# Mutating a nanobody against a KaiB family protein

The target is a circadian clock KaiB family protein from Nocardioides sp.

Target sequence: MNHDCAIEPGDQAEVSHQFRLFIAGASPRSARARNNLVRVCDDTVPGDYAIEVVDVLDQPDLAEDFSVLATPLVVRVTPLPPRRAVGDFTDLQRLAAAMDLYRLPQEESTT

Starting nanobody, numbered sequentially rather than by an antibody scheme: QVKLQQSGGGLVQPGGSLRLSCAASESISGVNLTGWYRQAPGNQRELVATITSSGKTNYADSVKGRFTISRDNAKNTVYLQMNNLEPGDTAVYYCNLYAREDIGHFKSYWGQGTQVTVSS

The two are predicted to dock like this:
């Protein structure tokens, strides 16, 4: 079995948000990007996301196939259409906006 | 390690139909997402359709209404029914399993690819 447990049917059985994070080796920059992506997802879509980490040093052909020109690069694969952002994502609100992730409507802000 | 075996591609005239199949070597009943991607020469690989374990689907705008993704957990197989094919659908199609590796970590498994060619 390739994973510790199956996704259970029900309220939390499946995820709607799929992310692919491209990194180049183990580095503090790669770790920050991963941790910040997790933090944003936990804040905006808790329990409803999945992240695949792809090290372009291990899979250079896949990086070429997805046109990875800089790392770290996150791609929101689903929901469509896809969203992309480059960096280590230290500005969490900017990352959430780039990934079209939000918890509450802000339409009534008049200040 | 999950192995994916694809079948069903080929050459078809515009307006025609093909059905792609992707059989997994292990159960897919616990796999969160399965899907199809395609890559035409000179282009990046792009997502075409996904289906969740509960049967919820997502489609790229370019294929909505023409393509249907389905999964048969008993046969460990994912299908892509492609109708009303256009020359712009010409590409190598790849199936993808997006499976949990451990808590909070997921890994993609890719099929070998199958060529679909739509030409008049």
């Amino acid at each position: 079995m390739n994973h510790d447990c199956a996704i259970e049917p029900g309220d939390q059985a499946e995820v709607s948000h799929q992310f692919r994070l491209f990194i180049a080796g183990a580095s503090p920059r790669s770790a920050r990007a991963r941790n910040n992506l997790v933090r944003v997802c936990d804040d905006t879509v808790p329990g409803d996301y999945a992240i695949e980490v792809v090290d372009v040093l291990d899979q250079p052909d896949l990086a070429e196939d997805f046109s990875v020109l800089a790392t770290p690069l996150v791609v929101r694969v689903t929901p469509l259409p896809p969203r992309r952002a480059v960096g280590d994502f230290t500005d969490l609100q900017r990352l959430a906006a780039a990934m079209d992730l939000y918890r509450l409507p802000q339409e009534e802000s008049t200040t | 390690q999950v192995k994916l075996q694809q079948s069903g591609g080929g050459l078809v005239q515009p307006g025609g139909s093909l059905r792609l199949s992707c059989a997994a070597s292990e159960s897919i009943s616990g796999v969160n997402l399965t899907g199809w991607y395609r890559q035409a020469p000179g282009n990046q690989r792009e997502l075409v359709a996904t289906i969740t374990s509960s049967g919820k689907t997502n489609y790229a705008d370019s294929v909505k209404g023409r393509f249907t993704i389905s999964r048969d957990n008993a046969k460990n197989t994912v299908y892509l029914q492609m109708n009303n094919l256009e020359p712009g659908d010409t590409a190598v199609y790849y199936c993808n399993l997006y499976a949990r590796e451990d808590i909070g970590h997921f890994k993609s498994y890719w099929g070998q690819g199958t060529q679909v060619t739509v030409s008049s």

Every structure and every change in binding described here is a computational prediction, not a measurement.

Round 1. The starting nanobody is the first incumbent, meaning the best design so far, and it receives p.Glu26Tyr in CDR1 and p.Asn58Tyr in CDR2. Glu26 has no lasting contact with the target, while Asn58 grazes target Leu80. Swapping in the two tyrosines is predicted to leave the nanobody a far weaker binder. The variant cannot be placed reliably on the target, so there are no new contacts to explain the loss or to single out either mutation. Both are discarded.

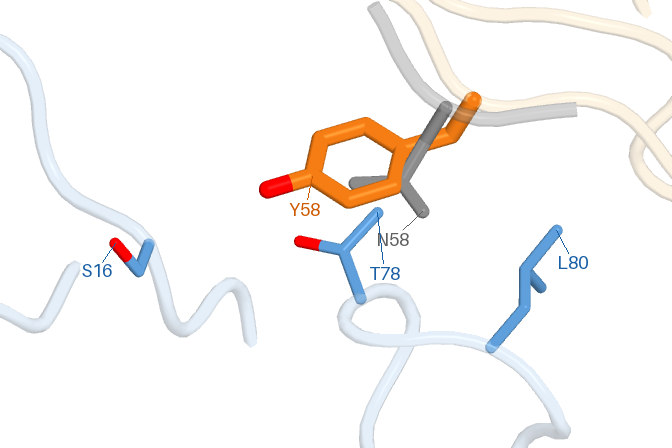
The p.Asn58Tyr site is shown with target Ser16, Thr78 and Leu80, with the old side chain in gray, the new one in orange and target residues in blue. Throughout, dashed lines are the polar contacts of just the one model drawn; the description keeps to bonds found in a majority of the models.

Round 2. The mutation p.Ile103Gly removes a CDR3 side chain that does not consistently touch the target. Computationally, the variant binds comparably to the incumbent, which stays. The nanobody shifts on the target, but Gly103 finds no regular partner either. In this version of the loop, the isoleucine appears dispensable.

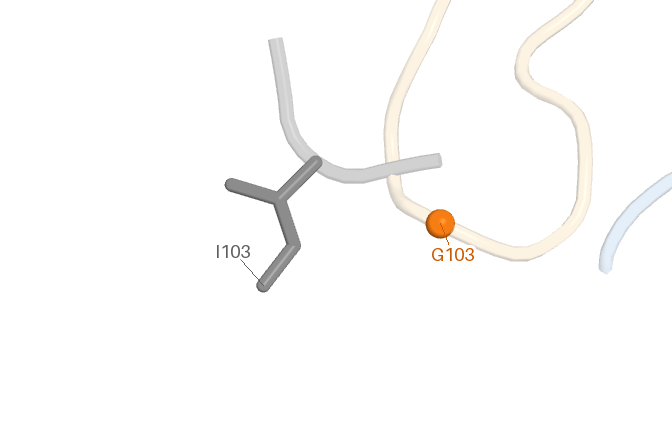
The p.Ile103Gly site is shown with the old binder laid onto the new pose and no target residue near enough to draw.

Round 3. This round pairs p.Asn32His in CDR1 with p.Ser54Asn in CDR2. Asn32 rests against target Ile7 and Val15, and Ser54 hydrogen-bonds to target Glu14 through both backbone and side chain. Engineered into the incumbent, the mutations loosen predicted binding and are dropped. His32 lies against target Gln12 and Ala13 and bonds to the Gln12 backbone, while Asn54 touches Glu14 and still bonds to it. The new contacts may not repay the loss of the old ones, although the two mutations' effects cannot be separated.

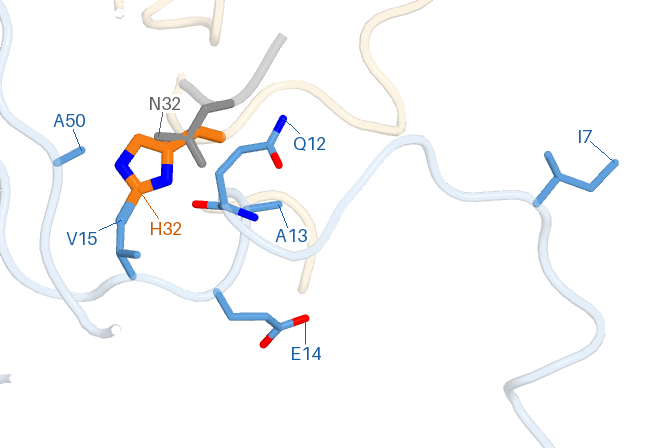
The p.Asn32His site is shown with target Ile7, Gln12, Ala13, Glu14, Val15 and Ala50.

Round 4. At the end of CDR3, p.Tyr109Pro replaces a residue with no persistent target contact. Relative to the incumbent, it makes the modelled interaction far weaker and is rejected. No dependable bound arrangement emerges. The tyrosine may support the nanobody's own structure, and proline, which lacks both the aromatic ring and a backbone amide hydrogen, could disturb the neighboring interface residues Ser108 and Trp110 of the binder.

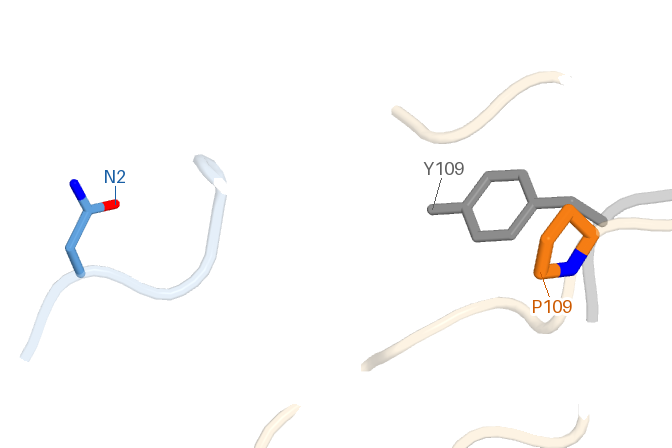
The p.Tyr109Pro site is shown with target Asn2.

Round 5. Next come p.Asn32Leu in CDR1 and p.Tyr59Asn in CDR2. Asn32 contacts target Ile7 and Val15, whereas Tyr59 only brushes target Leu80. Swapping in this pair is expected to give a weaker binder, so the incumbent stands. Leu32 keeps the Val15 contact but loses Ile7, and Asn59 remains at the fringe of Leu80. Placing a hydrophobic residue near hydrophobic partners does not guarantee closer packing, though either mutation could be responsible for the decline.

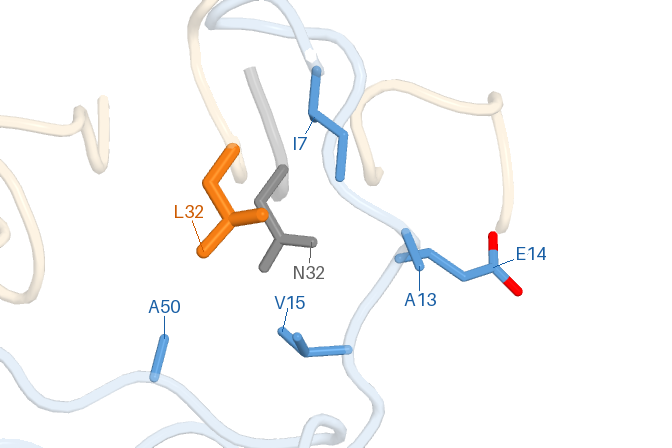
The p.Asn32Leu site is shown with target Ile7, Ala13, Glu14, Val15 and Ala50.

Round 6. The mutation p.Ser108Ile changes a CDR3 serine whose side chain hydrogen-bonds to target Arg20 and Glu52 and whose backbone also bonds to Glu52. Computationally, the variant binds very unfavorably compared with the incumbent and is set aside. Its position on the target is too uncertain for contacts to be read. A small hydroxyl probably suits these charged strand residues, whereas isoleucine adds branched bulk and cannot form side-chain hydrogen bonds.

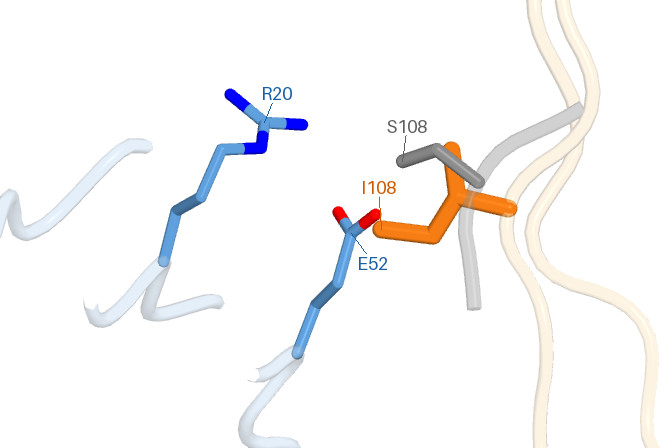
The p.Ser108Ile variant is laid onto the earlier design's pose, beside target Arg20 and Glu52.

Round 7. Here p.Gly30Glu in CDR1 accompanies p.Tyr59His in CDR2. Gly30 and Tyr59 make only glancing contact with target Ile7 and Leu80, respectively. Engineered into the incumbent, the mutations roughly preserve predicted binding and are not adopted. Glu30 has no stable partner, His59 still skims Leu80, and binder Thr50 gains contact with target Thr78. Both mutated positions seem too peripheral to matter much.

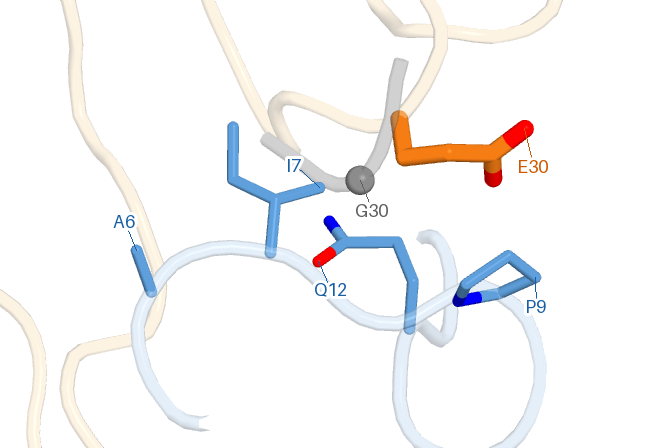
The p.Gly30Glu site is shown with target Ala6, Ile7, Pro9 and Gln12.

Round 8. The single mutation p.Gly30Ser alters the same CDR1 glycine, which lightly touches target Ile7. Relative to the incumbent, it makes the computed interaction neither stronger nor weaker, and glycine stays. Ser30 forms no sustained contact. Like glutamate before it, serine appears to be tolerated without engaging the target.

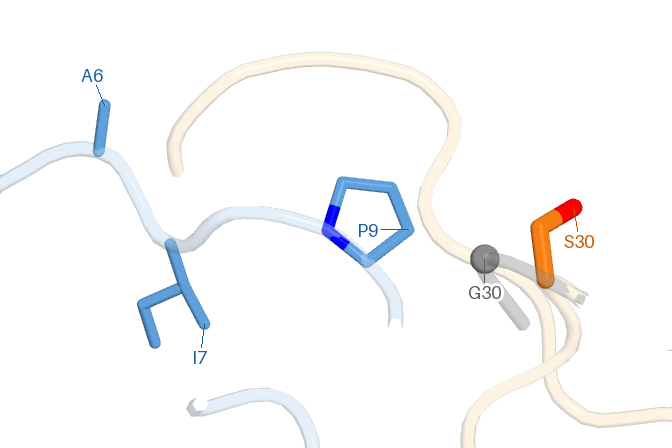
The p.Gly30Ser site is shown with target Ala6, Ile7 and Pro9.

Round 9. This round combines p.Asn32Tyr in CDR1 with p.Ser54Gly in CDR2. Asn32 sits against target Ile7 and Val15, and Ser54 hydrogen-bonds to target Glu14. Swapping in both is predicted to leave a much weaker binder, and neither is kept. Tyr32 touches Val15 but not Ile7, and Gly54 scarcely reaches Glu14. The hold on the target's N-terminal stretch seems to slacken at both sites, but this pair alone cannot show which change matters more.

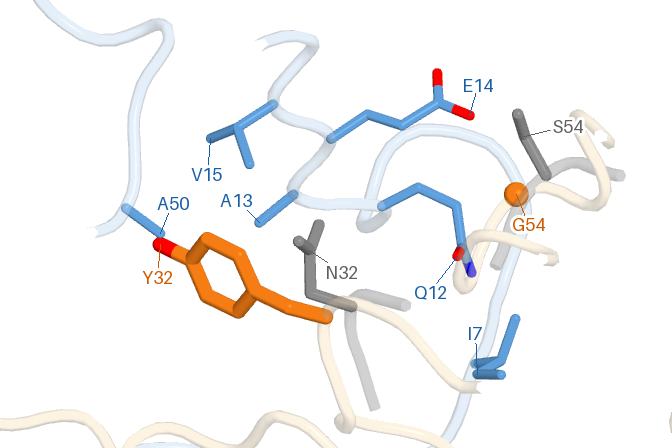
The p.Asn32Tyr and p.Ser54Gly sites are shown with target Ile7, Gln12, Ala13, Glu14, Val15 and Ala50.

Round 10. Two CDR3 positions change through p.Asp102Met and p.Ser108Asn. Asp102 has no regular target partner, while Ser108 bonds to target Arg20 and Glu52. Computationally, the variant binds far less favorably than the incumbent and is discarded. It has no trustworthy placement on the target. Together with round 6, this suggests that position 108 needs serine's size and geometry as well as polarity, although Met102 may share the blame.

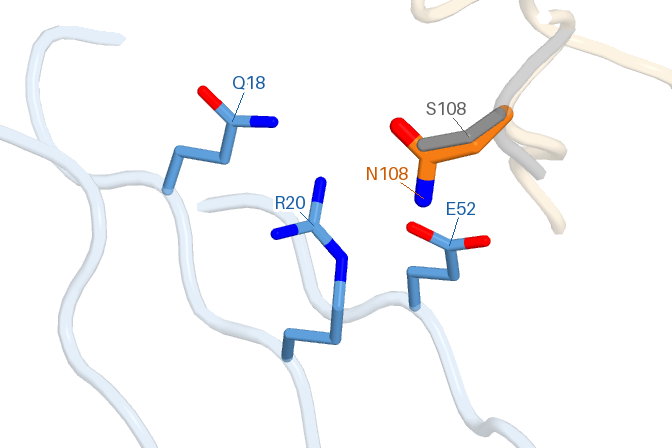
The p.Ser108Asn site is shown with the variant laid onto the earlier design's pose, near target Gln18, Arg20 and Glu52.

Round 11. In CDR2, p.Lys56Arg replaces a lysine that only just reaches target Glu14. Engineered into the incumbent, the mutation leaves predicted binding about the same and is not carried forward. Arg56 does form a salt bridge with Glu14. The attraction may be offset by the cost of stripping water from the charges and immobilizing a long side chain, so an added contact need not mean added affinity.

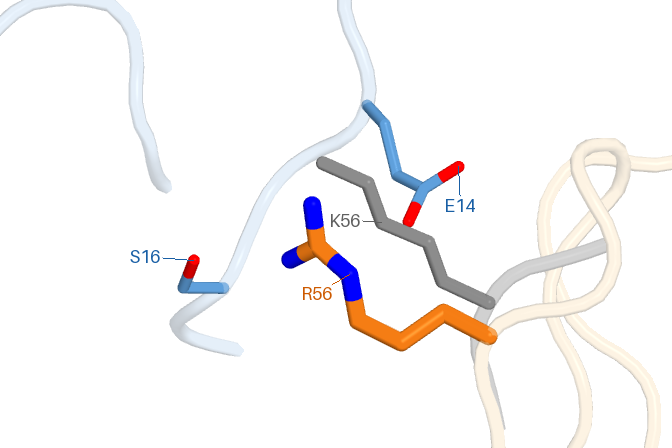
The p.Lys56Arg site is shown with target Glu14 and Ser16.

Round 12. Now p.Ser54Gly is made alone, at the CDR2 serine that bonds to target Glu14 through its backbone and hydroxyl. Relative to the incumbent, it makes the modelled interaction neither stronger nor weaker, so serine remains. Gly54 retains the backbone hydrogen bond, which suggests that the hydroxyl is expendable. The large loss in round 9 therefore more likely comes from binder Tyr32, alone or in combination with the glycine.

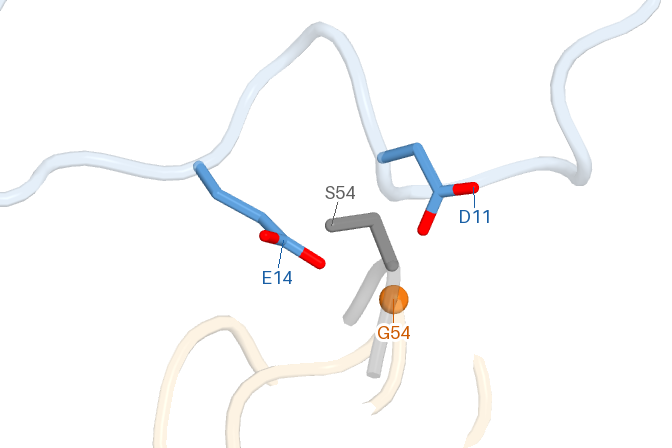
The p.Ser54Gly site is shown with target Asp11 and Glu14.

Round 13. CDR3 receives p.Gly104Ile and p.Phe106Tyr. Gly104 makes no lasting target contact, and Phe106 lies against target Ala50. Swapping in the pair is predicted to make the nanobody a stronger binder, and this variant becomes the incumbent. Ile104 nestles against Val38 in a target helix and Tyr49 in a target strand, and Tyr106 keeps the Ala50 contact. Both new residues form backbone-to-backbone hydrogen bonds with target Ile51, while binder Tyr98 loses its packing and hydrogen bond with Ala50. CDR3 appears to pair with the target strand while burying a hydrophobic side chain beside it, though neither mutation can be credited alone.

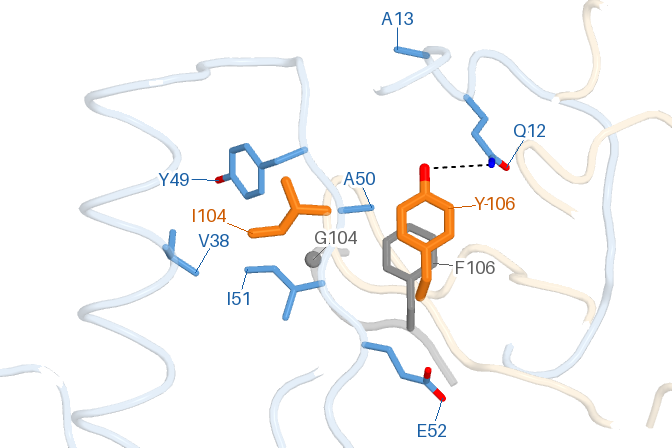
The p.Gly104Ile and p.Phe106Tyr sites are shown with target residues including Val38, Tyr49, Ala50, Ile51 and Glu52.

Round 14. The new incumbent receives p.Asn32Leu in CDR1 and p.Tyr98Ile in CDR3. Asn32 now only brushes target Ala13, Glu14, Val15 and Gln18, while Tyr98 rests on target Gln18 and Glu52 and bonds to the backbone of target Phe19. Computationally, the variant binds unfavorably compared with the incumbent and is dropped. Leu32 contacts target Gln12 and Val15, but Ile98 retains only Gln18. Binder Ile104 and Ser108 also lose their backbone hydrogen bonds to target Ile51 and Glu52, respectively. A ring at position 98 may help seat CDR3 along the strand, although Leu32 is also present in the weaker design of round 5.

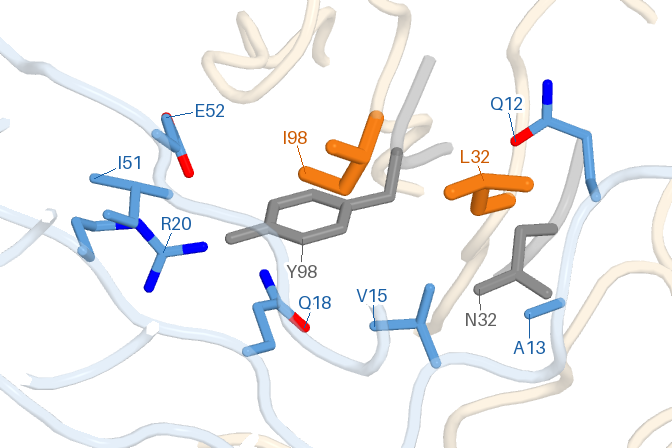
The p.Tyr98Ile and p.Asn32Leu sites are shown with target residues including Gln12, Val15, Gln18, Ile51 and Glu52.

Round 15. This round joins p.Val31Asn in CDR1 with p.Tyr109Thr in CDR3. Val31 leans on target Ile7, and Tyr109 still has no consistent target partner. Engineered into the incumbent, the mutations greatly loosen predicted binding and are rejected. With no credible complex to inspect, the cause remains open. Asparagine may forfeit a hydrophobic contact, and another large loss on replacing Tyr109 fits a structural role for that ring.

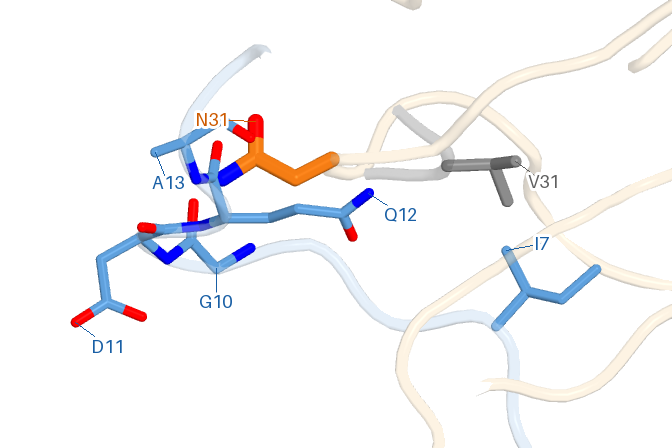
The p.Val31Asn site is shown with the variant laid onto the earlier design's pose, near target Ile7, Gly10, Asp11, Gln12 and Ala13.

Round 16. The CDR3 mutation p.Ile103Gly returns, now beside binder Ile104, with Ile103 still making no sustained target contact. Relative to the incumbent, it makes the predicted interaction stronger and is carried forward. Gly103 does not engage the target either, so contacts do not explain the gain. Glycine's flexibility might ease the turn that brings Ile104 to the target. The same mutation is neutral in round 2, which shows how an outcome can depend on the surrounding sequence.

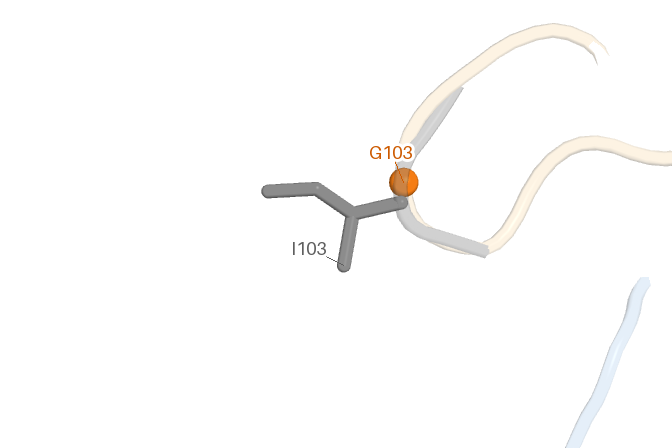
The p.Ile103Gly site is shown with no target residue close enough to draw.

Round 17. The next mutations are p.Leu33Ile in CDR1 and p.Tyr98Phe in CDR3. Leu33 contacts target Gln18, while Tyr98 lies on target Gln18 and Glu52 and bonds to the target backbone at Phe19 and Glu52. Swapping in both is expected to yield a stronger binder, which becomes the incumbent. Ile33 only grazes target Val15 and Gln18. Phe98 gives up the hydrogen bonds but spreads across target Gln18, Ala50 and Glu52, and binder Ser108 loses its bond to target Arg20. Ring packing may be worth more here than a hydroxyl that must shed water to bind, but the two mutations are not tested separately.

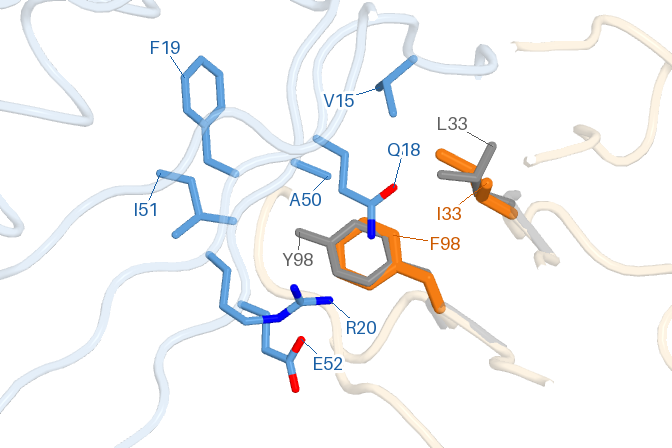
The p.Tyr98Phe and p.Leu33Ile sites are shown with target residues including Val15, Gln18, Phe19, Arg20, Ala50 and Glu52.

Round 18. CDR3 takes p.Phe98Leu and p.Ser108Val. Phe98 covers target Gln18, Ala50 and Glu52, and Ser108 bonds to Glu52 through backbone and side chain. Computationally, the variant binds much less favorably than the incumbent, which is retained. No reliable binding geometry is found. The result fits earlier losses with a nonaromatic residue at position 98 or a larger one at position 108, and either or both could be at work.

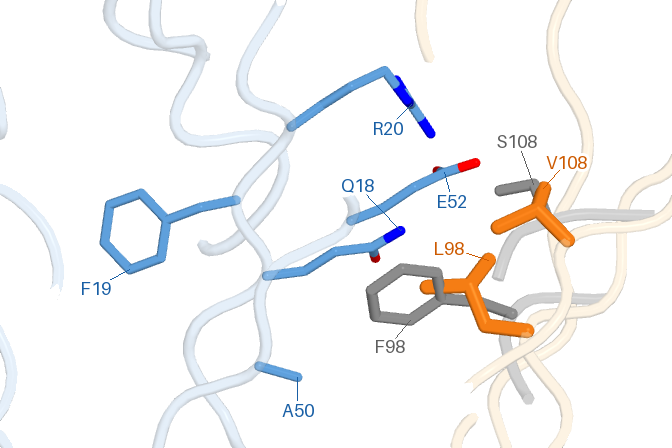
The variant with p.Phe98Leu and p.Ser108Val is laid onto the earlier design's pose, beside target Gln18, Phe19, Arg20, Ala50 and Glu52.

The best design overall is the incumbent from round 17, carrying p.Leu33Ile, p.Tyr98Phe, p.Ile103Gly, p.Gly104Ile and p.Phe106Tyr. It is predicted to bind far better than the starting nanobody, and its interface is modelled with confidence.

Final sequence: QVKLQQSGGGLVQPGGSLRLSCAASESISGVNITGWYRQAPGNQRELVATITSSGKTNYADSVKGRFTISRDNAKNTVYLQMNNLEPGDTAVYYCNLFAREDGIHYKSYWGQGTQVTVSS

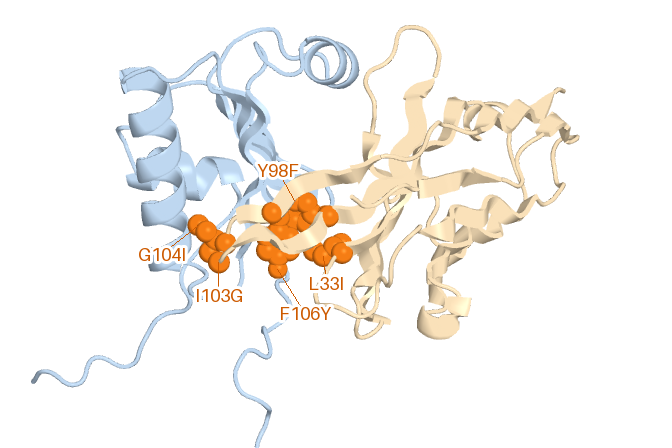
The whole final complex is shown with the target in pale blue, the binder in pale orange and the side chains that differ from the start as orange spheres.

Against this target, the predictions favor a CDR3 that runs along the target strand from Tyr49 to Glu52. Binder Ile104 offers a hydrophobic side chain to target Val38 and Tyr49, binder Tyr106 sets a ring against target Ala50, and both pair their backbones with target Ile51. With those in place, glycine is preferred to isoleucine at binder position 103. Position 98 appears to want an aromatic ring over target Gln18, Ala50 and Glu52, and position 108 a small serine that can hydrogen-bond to Glu52.

The framework supplies contacts that no round tests. Binder Tyr37, Gln44, Arg45 and Trp110 gather around target Phe66, with Tyr37 also bonding to target Arg20 and Arg45 forming a salt bridge with target Asp65. Binder Leu47 covers target Leu80. In CDR2, the small polar residues Thr52, Ser53 and Ser54 hold target Glu14, although the hydroxyl of Ser54 seems optional and an extra salt bridge from position 56 brings no predicted gain.

The predictions argue most directly against isoleucine at binder position 108 and proline at 109. Evidence from paired mutations also discourages asparagine or valine at 108, threonine at 109, aliphatic residues at 98 and bulkier replacements for Asn32. They favor keeping Tyr109 even though it makes no lasting contact with the target.